User: The target is a bacterial 4,5-dioxygenase: MQEFLVVLPQTTAEYHAHVYFDPATRPAAAWLREELERRFPVRMGRWREQPVGPHSKPMYQVAFGPELFGQVVPFLMLNRQGLDILIHPESGLGHADDHAVRCAWLGDKLPLDIAFLERIDAGELPA
The starting design is a 65-residue minibinder: SAAVEAAARRIFKQIAKQPYSEEQLERLVDETLAEYGITDPADQAEVRRLGRRGREVMRYLFDPR

Structure prediction before any mutation:
């Protein structure tokens, strides 16, 4: 008994891109960060120089509205400088699936701590 | 106590859905304490601490504005 159900994109108010780097590629990540901020009204997250939350490498988050999707995403595609980038909606339907299922990767798909996100989705309070 | 844990879990489920400011969090905590009948000052303080901790954890997903 399988039924495919539609989720319309209009319910997504924000998208996140995560730009991953390491010490060798941090200069490329810094360049891309500056270019994004200069060109688009994104909300730029902090430099995360160590793995945090579900992320297995240093990264920064770029948050942007759906109206910018068609500008920001092609810019990232054309200017990624070899960096790996995760793009996902903040769908409201669950953080784990937003990162593992309802997502797109530019470059290599990196491992993420999906179990951490499953705990958040289940309402498990951190110690 | 079971009431403290239940209240904290309810708060965390709400703040995991969307970003909450400190003011919005404190309002949610006040409402939840009232809903669960938590009047002991030590228990109230623990719920507030857990709420603030939960908000800090969510910054890994929403990041500061």
């Amino acid at each position: 008994m399988q039924e495919f159900l539609v989720v319309l994109p209009q319910t997504t108010a924000e998208y996140h891109a995560h730009v991953y780097f390491d010490p060798a590629t941090r200069p490329a990540a810094a360049w891309l960060r500056e270019e994004l901020e200069r060109r688009f009204p994104v909300r730029m997250g902090r430099w995360r120089e160590q793995p945090v939350g579900p992320h297995s490498k240093p990264m920064y988050q770029v948050a942007f509205g759906p109206e910018l999707f068609g500008q920001v995403v092609p810019f990232l595609m054309l200017n990624r400088q070899g960096l790996d980038i995760l793009i996902h909606p903040e769908s409201g339907l669950g953080h784990a699936d937003d990162h593992a299922v309802r997502c797109a990767w530019l470059g290599d798909k990196l491992p993420l701590d999906i179990a951490f996100l499953e705990r958040i989705d289940a309402g498990e309070l951190p110690a | 106590s079971a009431a403290v844990e239940a209240a904290a879990r309810r708060i965390f489920k709400q703040i995991a859905k969307q970003p909450y400011s400190e003011e919005q969090l404190e309002r949610l905590v006040d409402e939840t304490l009232a809903e669960y009948g938590i009047t002991d000052p030590a228990d109230q303080a623990e719920v507030r601490r857990l709420g603030r901790r939960g908000r800090e954890v969510m910054r890994y997903l929403f990041d500061p504005r």
How does it sit?

Reply: Every complex here is a computed model, so all outcomes are predicted, not measured. The binder's first helix lies against the target's Gly123 to Pro126 loop. Its third helix meets target His95, Phe116 and Ile120, and its tail reaches target Arg46 and Arg48.

User: Binder Arg9 hydrogen-bonds to the backbone of target Gly123, and Phe12 covers that loop and Ile120. What does R9K+F12Y do in the first helix?

Reply: Predicted affinity increases, making this mutant the incumbent, the design that further mutations build on. Lys9 rests on target Gly123, and Tyr12 on Gly123 and Leu125. Binder Arg53 and Val57 also reach Leu125, so the loop may sit better between the helices, though neither mutation can be credited alone.

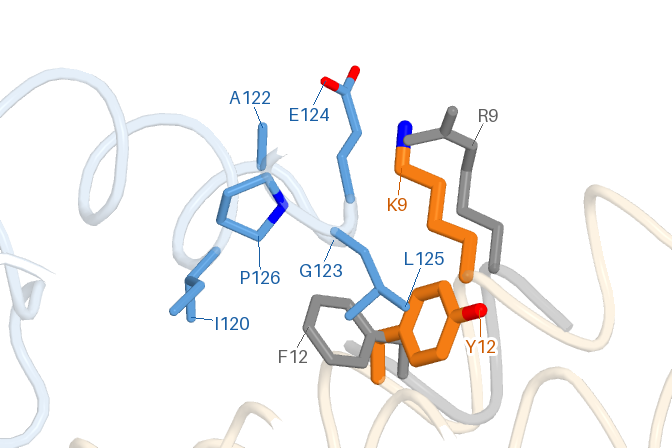
R9K and F12Y by target Gly123 and Leu125, with old side chains gray, new ones orange and target residues blue. These views use one predicted model apiece and draw its polar contacts as dashes; the text goes by what most predictions agree on, which may be fewer bonds.

User: What about A8L+Y60H+D63Y? Ala8 has no steady contact, Tyr60 in the third helix touches target Val52, Gly53 and Phe116, and Asp63 in the tail forms salt bridges with target Arg46 and Arg48.

Reply: It comes out ahead in the prediction, and all three mutations carry forward. The pose shifts: His60 hydrogen-bonds through its backbone to target Arg48, while Tyr63 lies against target His16 and hydrogen-bonds to Glu90. Leu8 still has no steady partner. The tyrosine's new site may repay the lost salt bridges.

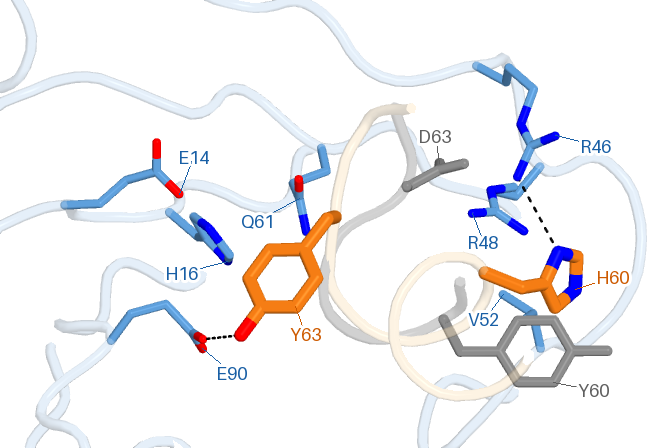
Y60H and D63Y with target His16, Arg46, Arg48 and Glu90.

User: Tyr12 leans on target Gly123 and Leu125. What happens with Y12F?

Reply: This mutant is expected to be a much weaker binder, so Tyr12 stays. Phe12 touches the same residues, and binder Pro64 moves from target Arg43 to Gln61. The hydroxyl appears to matter, but the contacts don't show why.

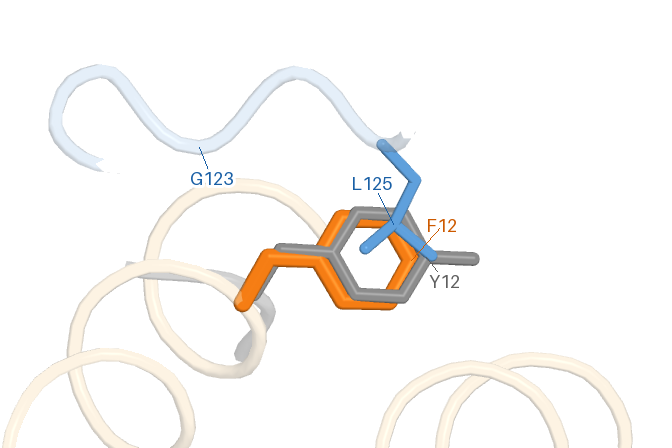
Y12F beside target Gly123 and Leu125.

User: And A16V+K17R, in the first helix? Ala16's backbone hydrogen-bonds to target His95, and Lys17 grazes target Gly92.

Reply: The pair is predicted to be harmless but no help, and the incumbent stands. Val16 keeps the bond and adds contact with target Ile120, Asp121 and Leu125, while Arg17 stays peripheral. Binder Tyr63 loses target His16 and Glu90, perhaps cancelling the gain.

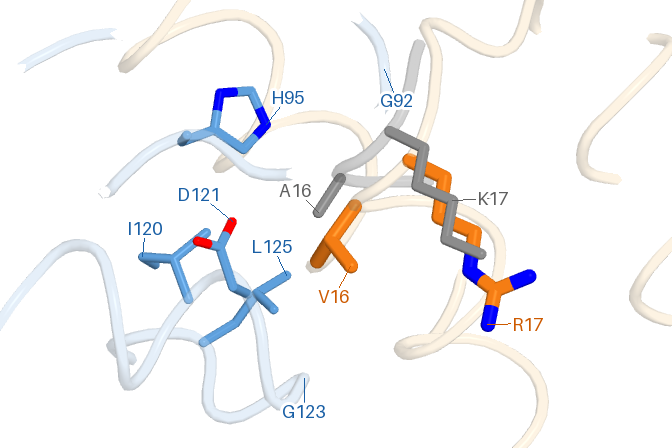
A16V and K17R with target Gly92, His95 and Ile120.

User: How does A16L+H60F+F62N fare? The old residues make backbone hydrogen bonds to target His95, Arg48 and Gln61 respectively, and Phe62, ending the third helix, nestles against target His95, Leu117 and Ile120.

Reply: It falls far behind in the prediction, with no reliable placement on the target. Putting a small polar asparagine on that largely hydrophobic patch is a plausible cause, though the other mutations may contribute.

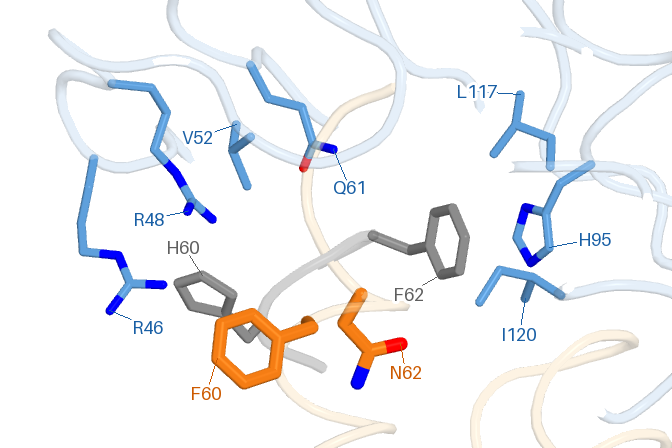
H60F and F62N laid onto the incumbent's pose, near target Arg48, His95 and Leu117.

User: Consider A16N+L61Y+Y63M. Ala16 bonds to target His95, Leu61 touches target Phe116, and Tyr63 engages target His16 and Glu90.

Reply: Predicted affinity decreases sharply. Asn16 adds hydrogen bonds to the target backbone at Ile120 and Glu124, and Tyr61 spreads over target Val52, Gly53, Phe116 and Pro126. Met63, however, only skims the surface. Losing Tyr63's ring and hydroxyl may outweigh all the added contacts.

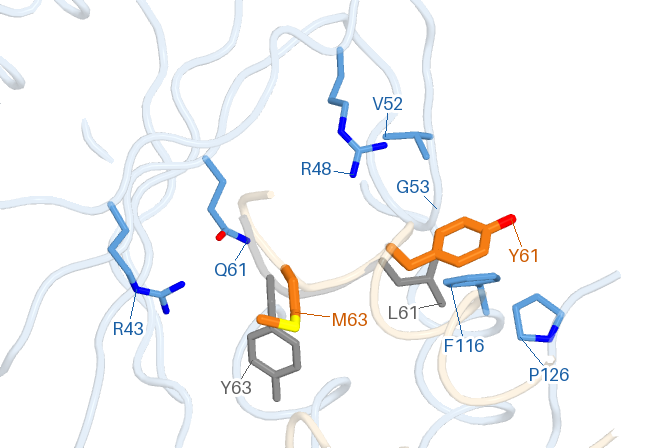
L61Y and Y63M with target Val52, Gln61 and Phe116.

User: What does K17R do alone, where lysine just brushes target Gly92?

Reply: Predicted affinity is essentially unchanged, and Lys17 stays. Arginine brushes the same glycine, as might be expected when charge is preserved at the edge of an interface.

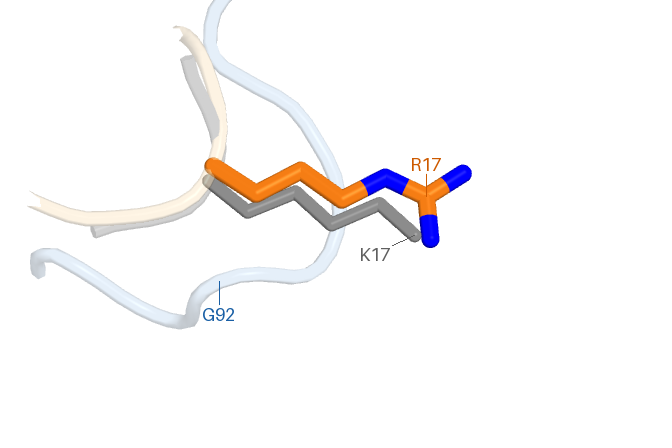
K17R beside target Gly92.

User: And H60I+F62W? His60's backbone bonds to target Arg48, and Phe62 sits on target His95, Leu117 and Ile120.

Reply: This mutant is far inferior by the score. The pose shifts, with Ile60 on target Val52 and Gly53, and Trp62 on target His16, Glu90 and His95. Binder Tyr63 loses His16, so the larger ring may fit the original patch poorly and intrude on its neighbor's site.

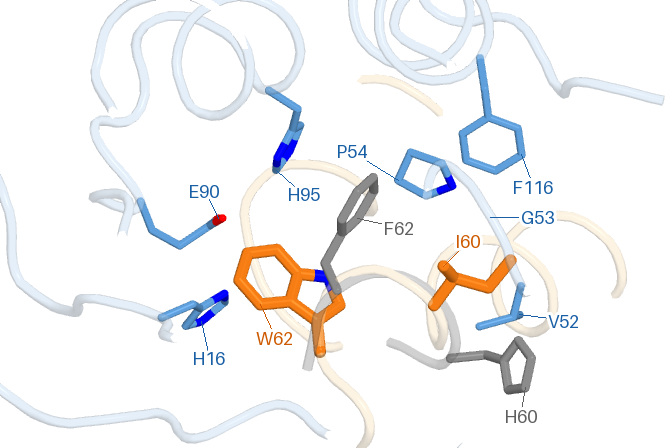
H60I and F62W with target His16, Val52, Glu90 and His95.

User: Lys9 touches target Gly123, and Met58 in the third helix touches target Ile120. What about K9E+M58V?

Reply: The pair is predicted to be very harmful. Glu9 hardly reaches the target loop, while Val58 trades Ile120 for target Leu125, which binder Val57 loses. Valine may be too short to replace methionine, but the charge reversal could also matter.

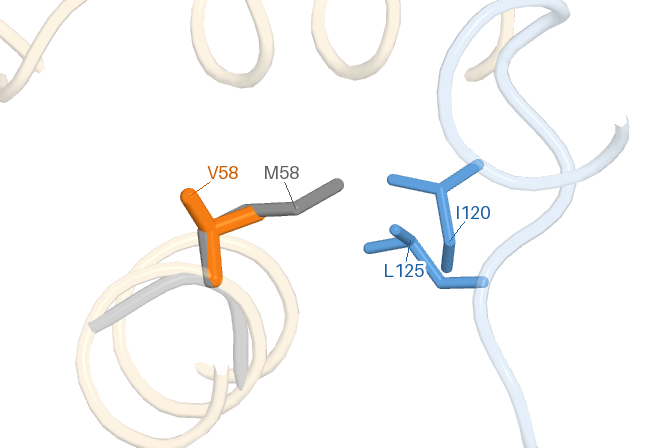
M58V with target Ile120 and Leu125.

User: What of Y12E+M58E+H60F? Tyr12 meets target Gly123 and Leu125, Met58 meets target Ile120, and His60 bonds to target Arg48.

Reply: A much weaker binder is expected, and no dependable pose emerges. Placing carboxylates against leucine and isoleucine is probably costly, since they would shed water without gaining a charged partner.

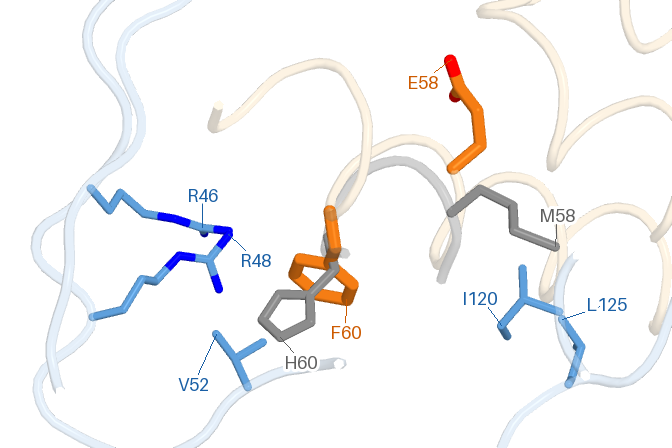
M58E and H60F overlaid on the incumbent's pose, near target Arg48, Ile120 and Leu125.

User: His60 holds target Arg48 through its backbone. What does H60D do?

Reply: It is predicted to be helpful, and joins the incumbent. Asp60 keeps that bond and forms salt bridges with target Arg46 and Arg48, while binder Arg65 gains a backbone-to-backbone hydrogen bond with Arg46. Matching the arginines' positive charge is the likely benefit.

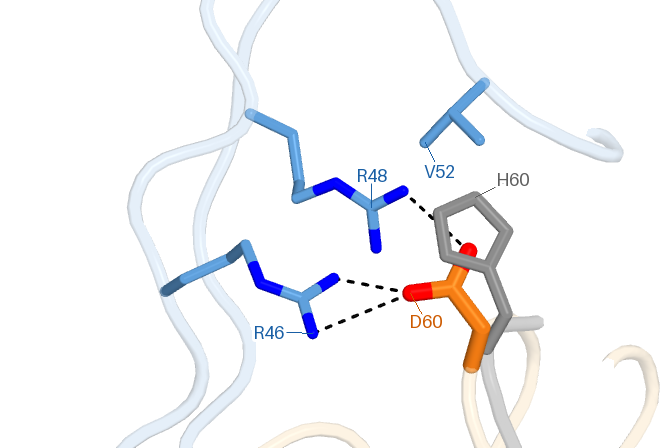
H60D with target Arg46, Arg48 and Val52.

User: How about K13R+F62Y+R65Q? Lys13 rests on target Ala122 and Gly123, Phe62 on the target patch around Leu117, and Arg65 bonds to target Arg46.

Reply: It comes out far behind in the prediction, and its placement is uncertain. The patch may have no room for a hydroxyl, but no contacts are available to separate the three mutations.

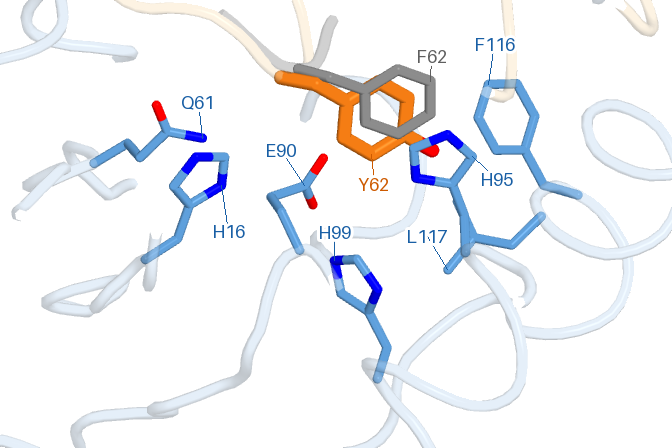
F62Y among target Gln61, His95 and Leu117.

User: And G54Y+F62I? Gly54 in the third helix scarcely meets target Leu125, while Phe62 contacts target Gln61, His95, Leu117 and Ile120.

Reply: Predicted affinity drops steeply. Tyr54 lies on Leu125 and hydrogen-bonds to Ile120's backbone, but Ile62 retains only His95. A branched side chain probably cannot span the patch as a flat ring does. Binder Tyr12 also loses Leu125, possibly crowded out by Tyr54.

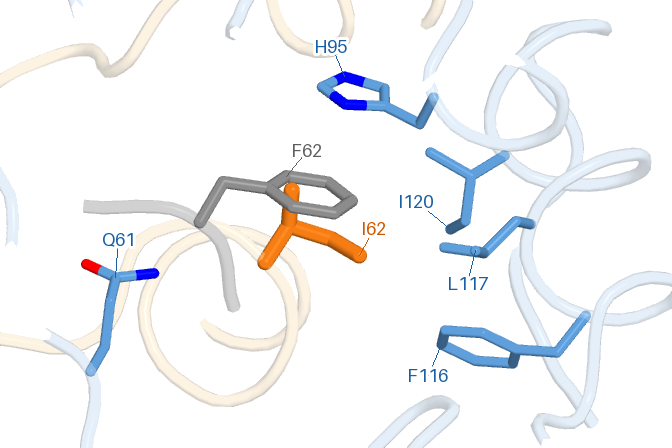
F62I with target His95, Leu117 and Ile120.

User: What happens with K13P+V57I+L61F? Lys13 touches target Ala122 and Gly123, Val57 target Leu125 and Pro126, and Leu61 target Phe116.

Reply: By the score it is greatly inferior, and it finds no convincing pose. Proline may disrupt the first helix, and the bulkier residues may crowd the interface.

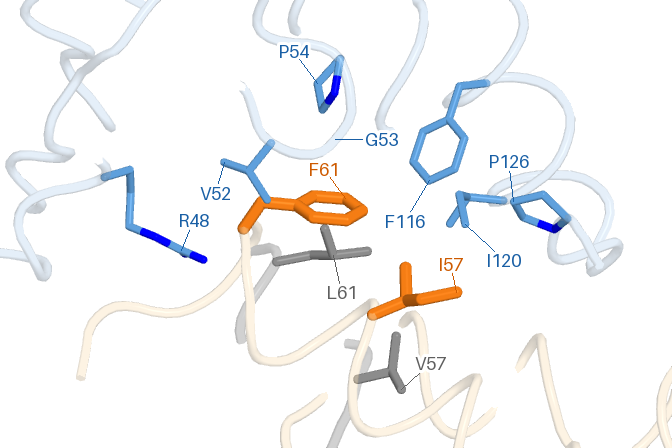
V57I and L61F near target Phe116 and Pro126.

User: And K13D+K17E+L61V? The lysines lie by target Ala122, Gly123 and Gly92, and Leu61 against target Phe116.

Reply: The combination is predicted to be very harmful, leaving the pose unresolved. The new acids might repel target Asp121 and Glu124, and valine might fall short of Phe116.

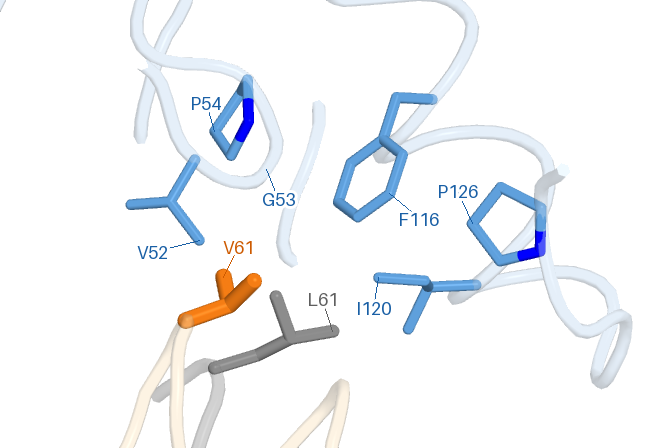
L61V near target Val52 and Phe116.

User: What about Y12D+K17L+F62N? Tyr12 sits on target Gly123 and Leu125, Lys17 near target Gly92, and Phe62 on target His95, Leu117 and Ile120.

Reply: This mutant is expected to bind far more weakly and cannot be placed with confidence. Removing an aromatic ring from each contacting helix probably undermines both.

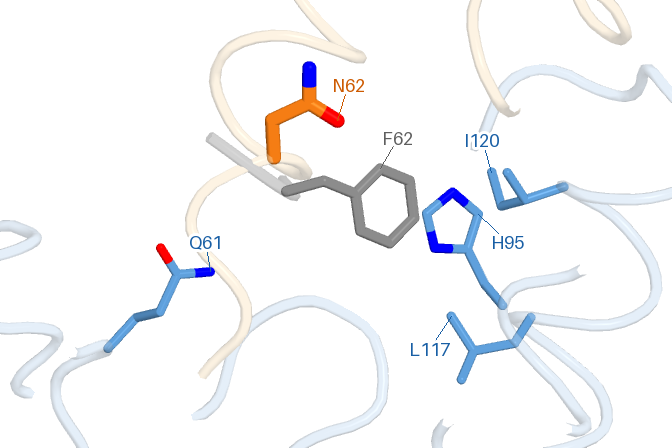
F62N superimposed on the incumbent's pose, with target His95, Leu117 and Ile120.

User: Which design is best overall, and what does this target want?

Reply: The best carries A8L+R9K+F12Y+Y60D+D63Y: SAAVEAALKRIYKQIAKQPYSEEQLERLVDETLAEYGITDPADQAEVRRLGRRGREVMRDLFYPR
It is far superior to the start by the score, and its interface is confidently modelled.

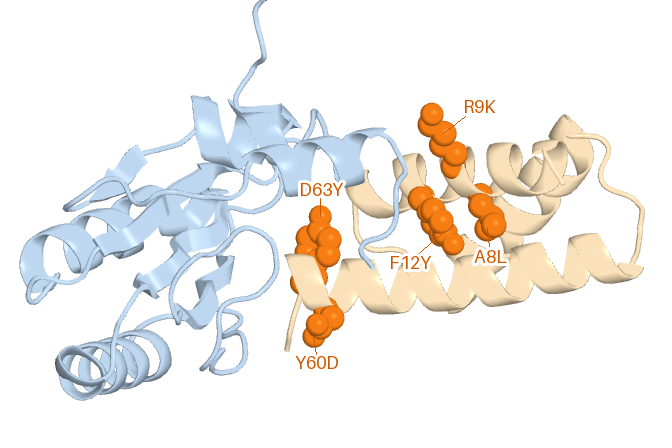
The whole final complex, with the target pale blue, the binder pale orange and mutated side chains as orange spheres.

The predictions favor tyrosine at binder position 12, against target Gly123 and Leu125, and aspartate at 60, paired with target Arg46 and Arg48. Single mutations support both.

Less directly, they favor binder Phe62 on target His95, Leu117 and Ile120, and binder Tyr63 on target His16 and Glu90. The binder's Val57, Met58 and Leu61 supply hydrophobic contact, its Lys9 and Lys13 line the target loop, and position 17 accepts lysine or arginine.

They disfavor combinations that replace Phe62, put acids at binder positions 9, 12, 13 or 58, or introduce proline into the first helix. Extra contacts bring no predicted gain in the mutants where Phe62 or Tyr63 contacts are lost.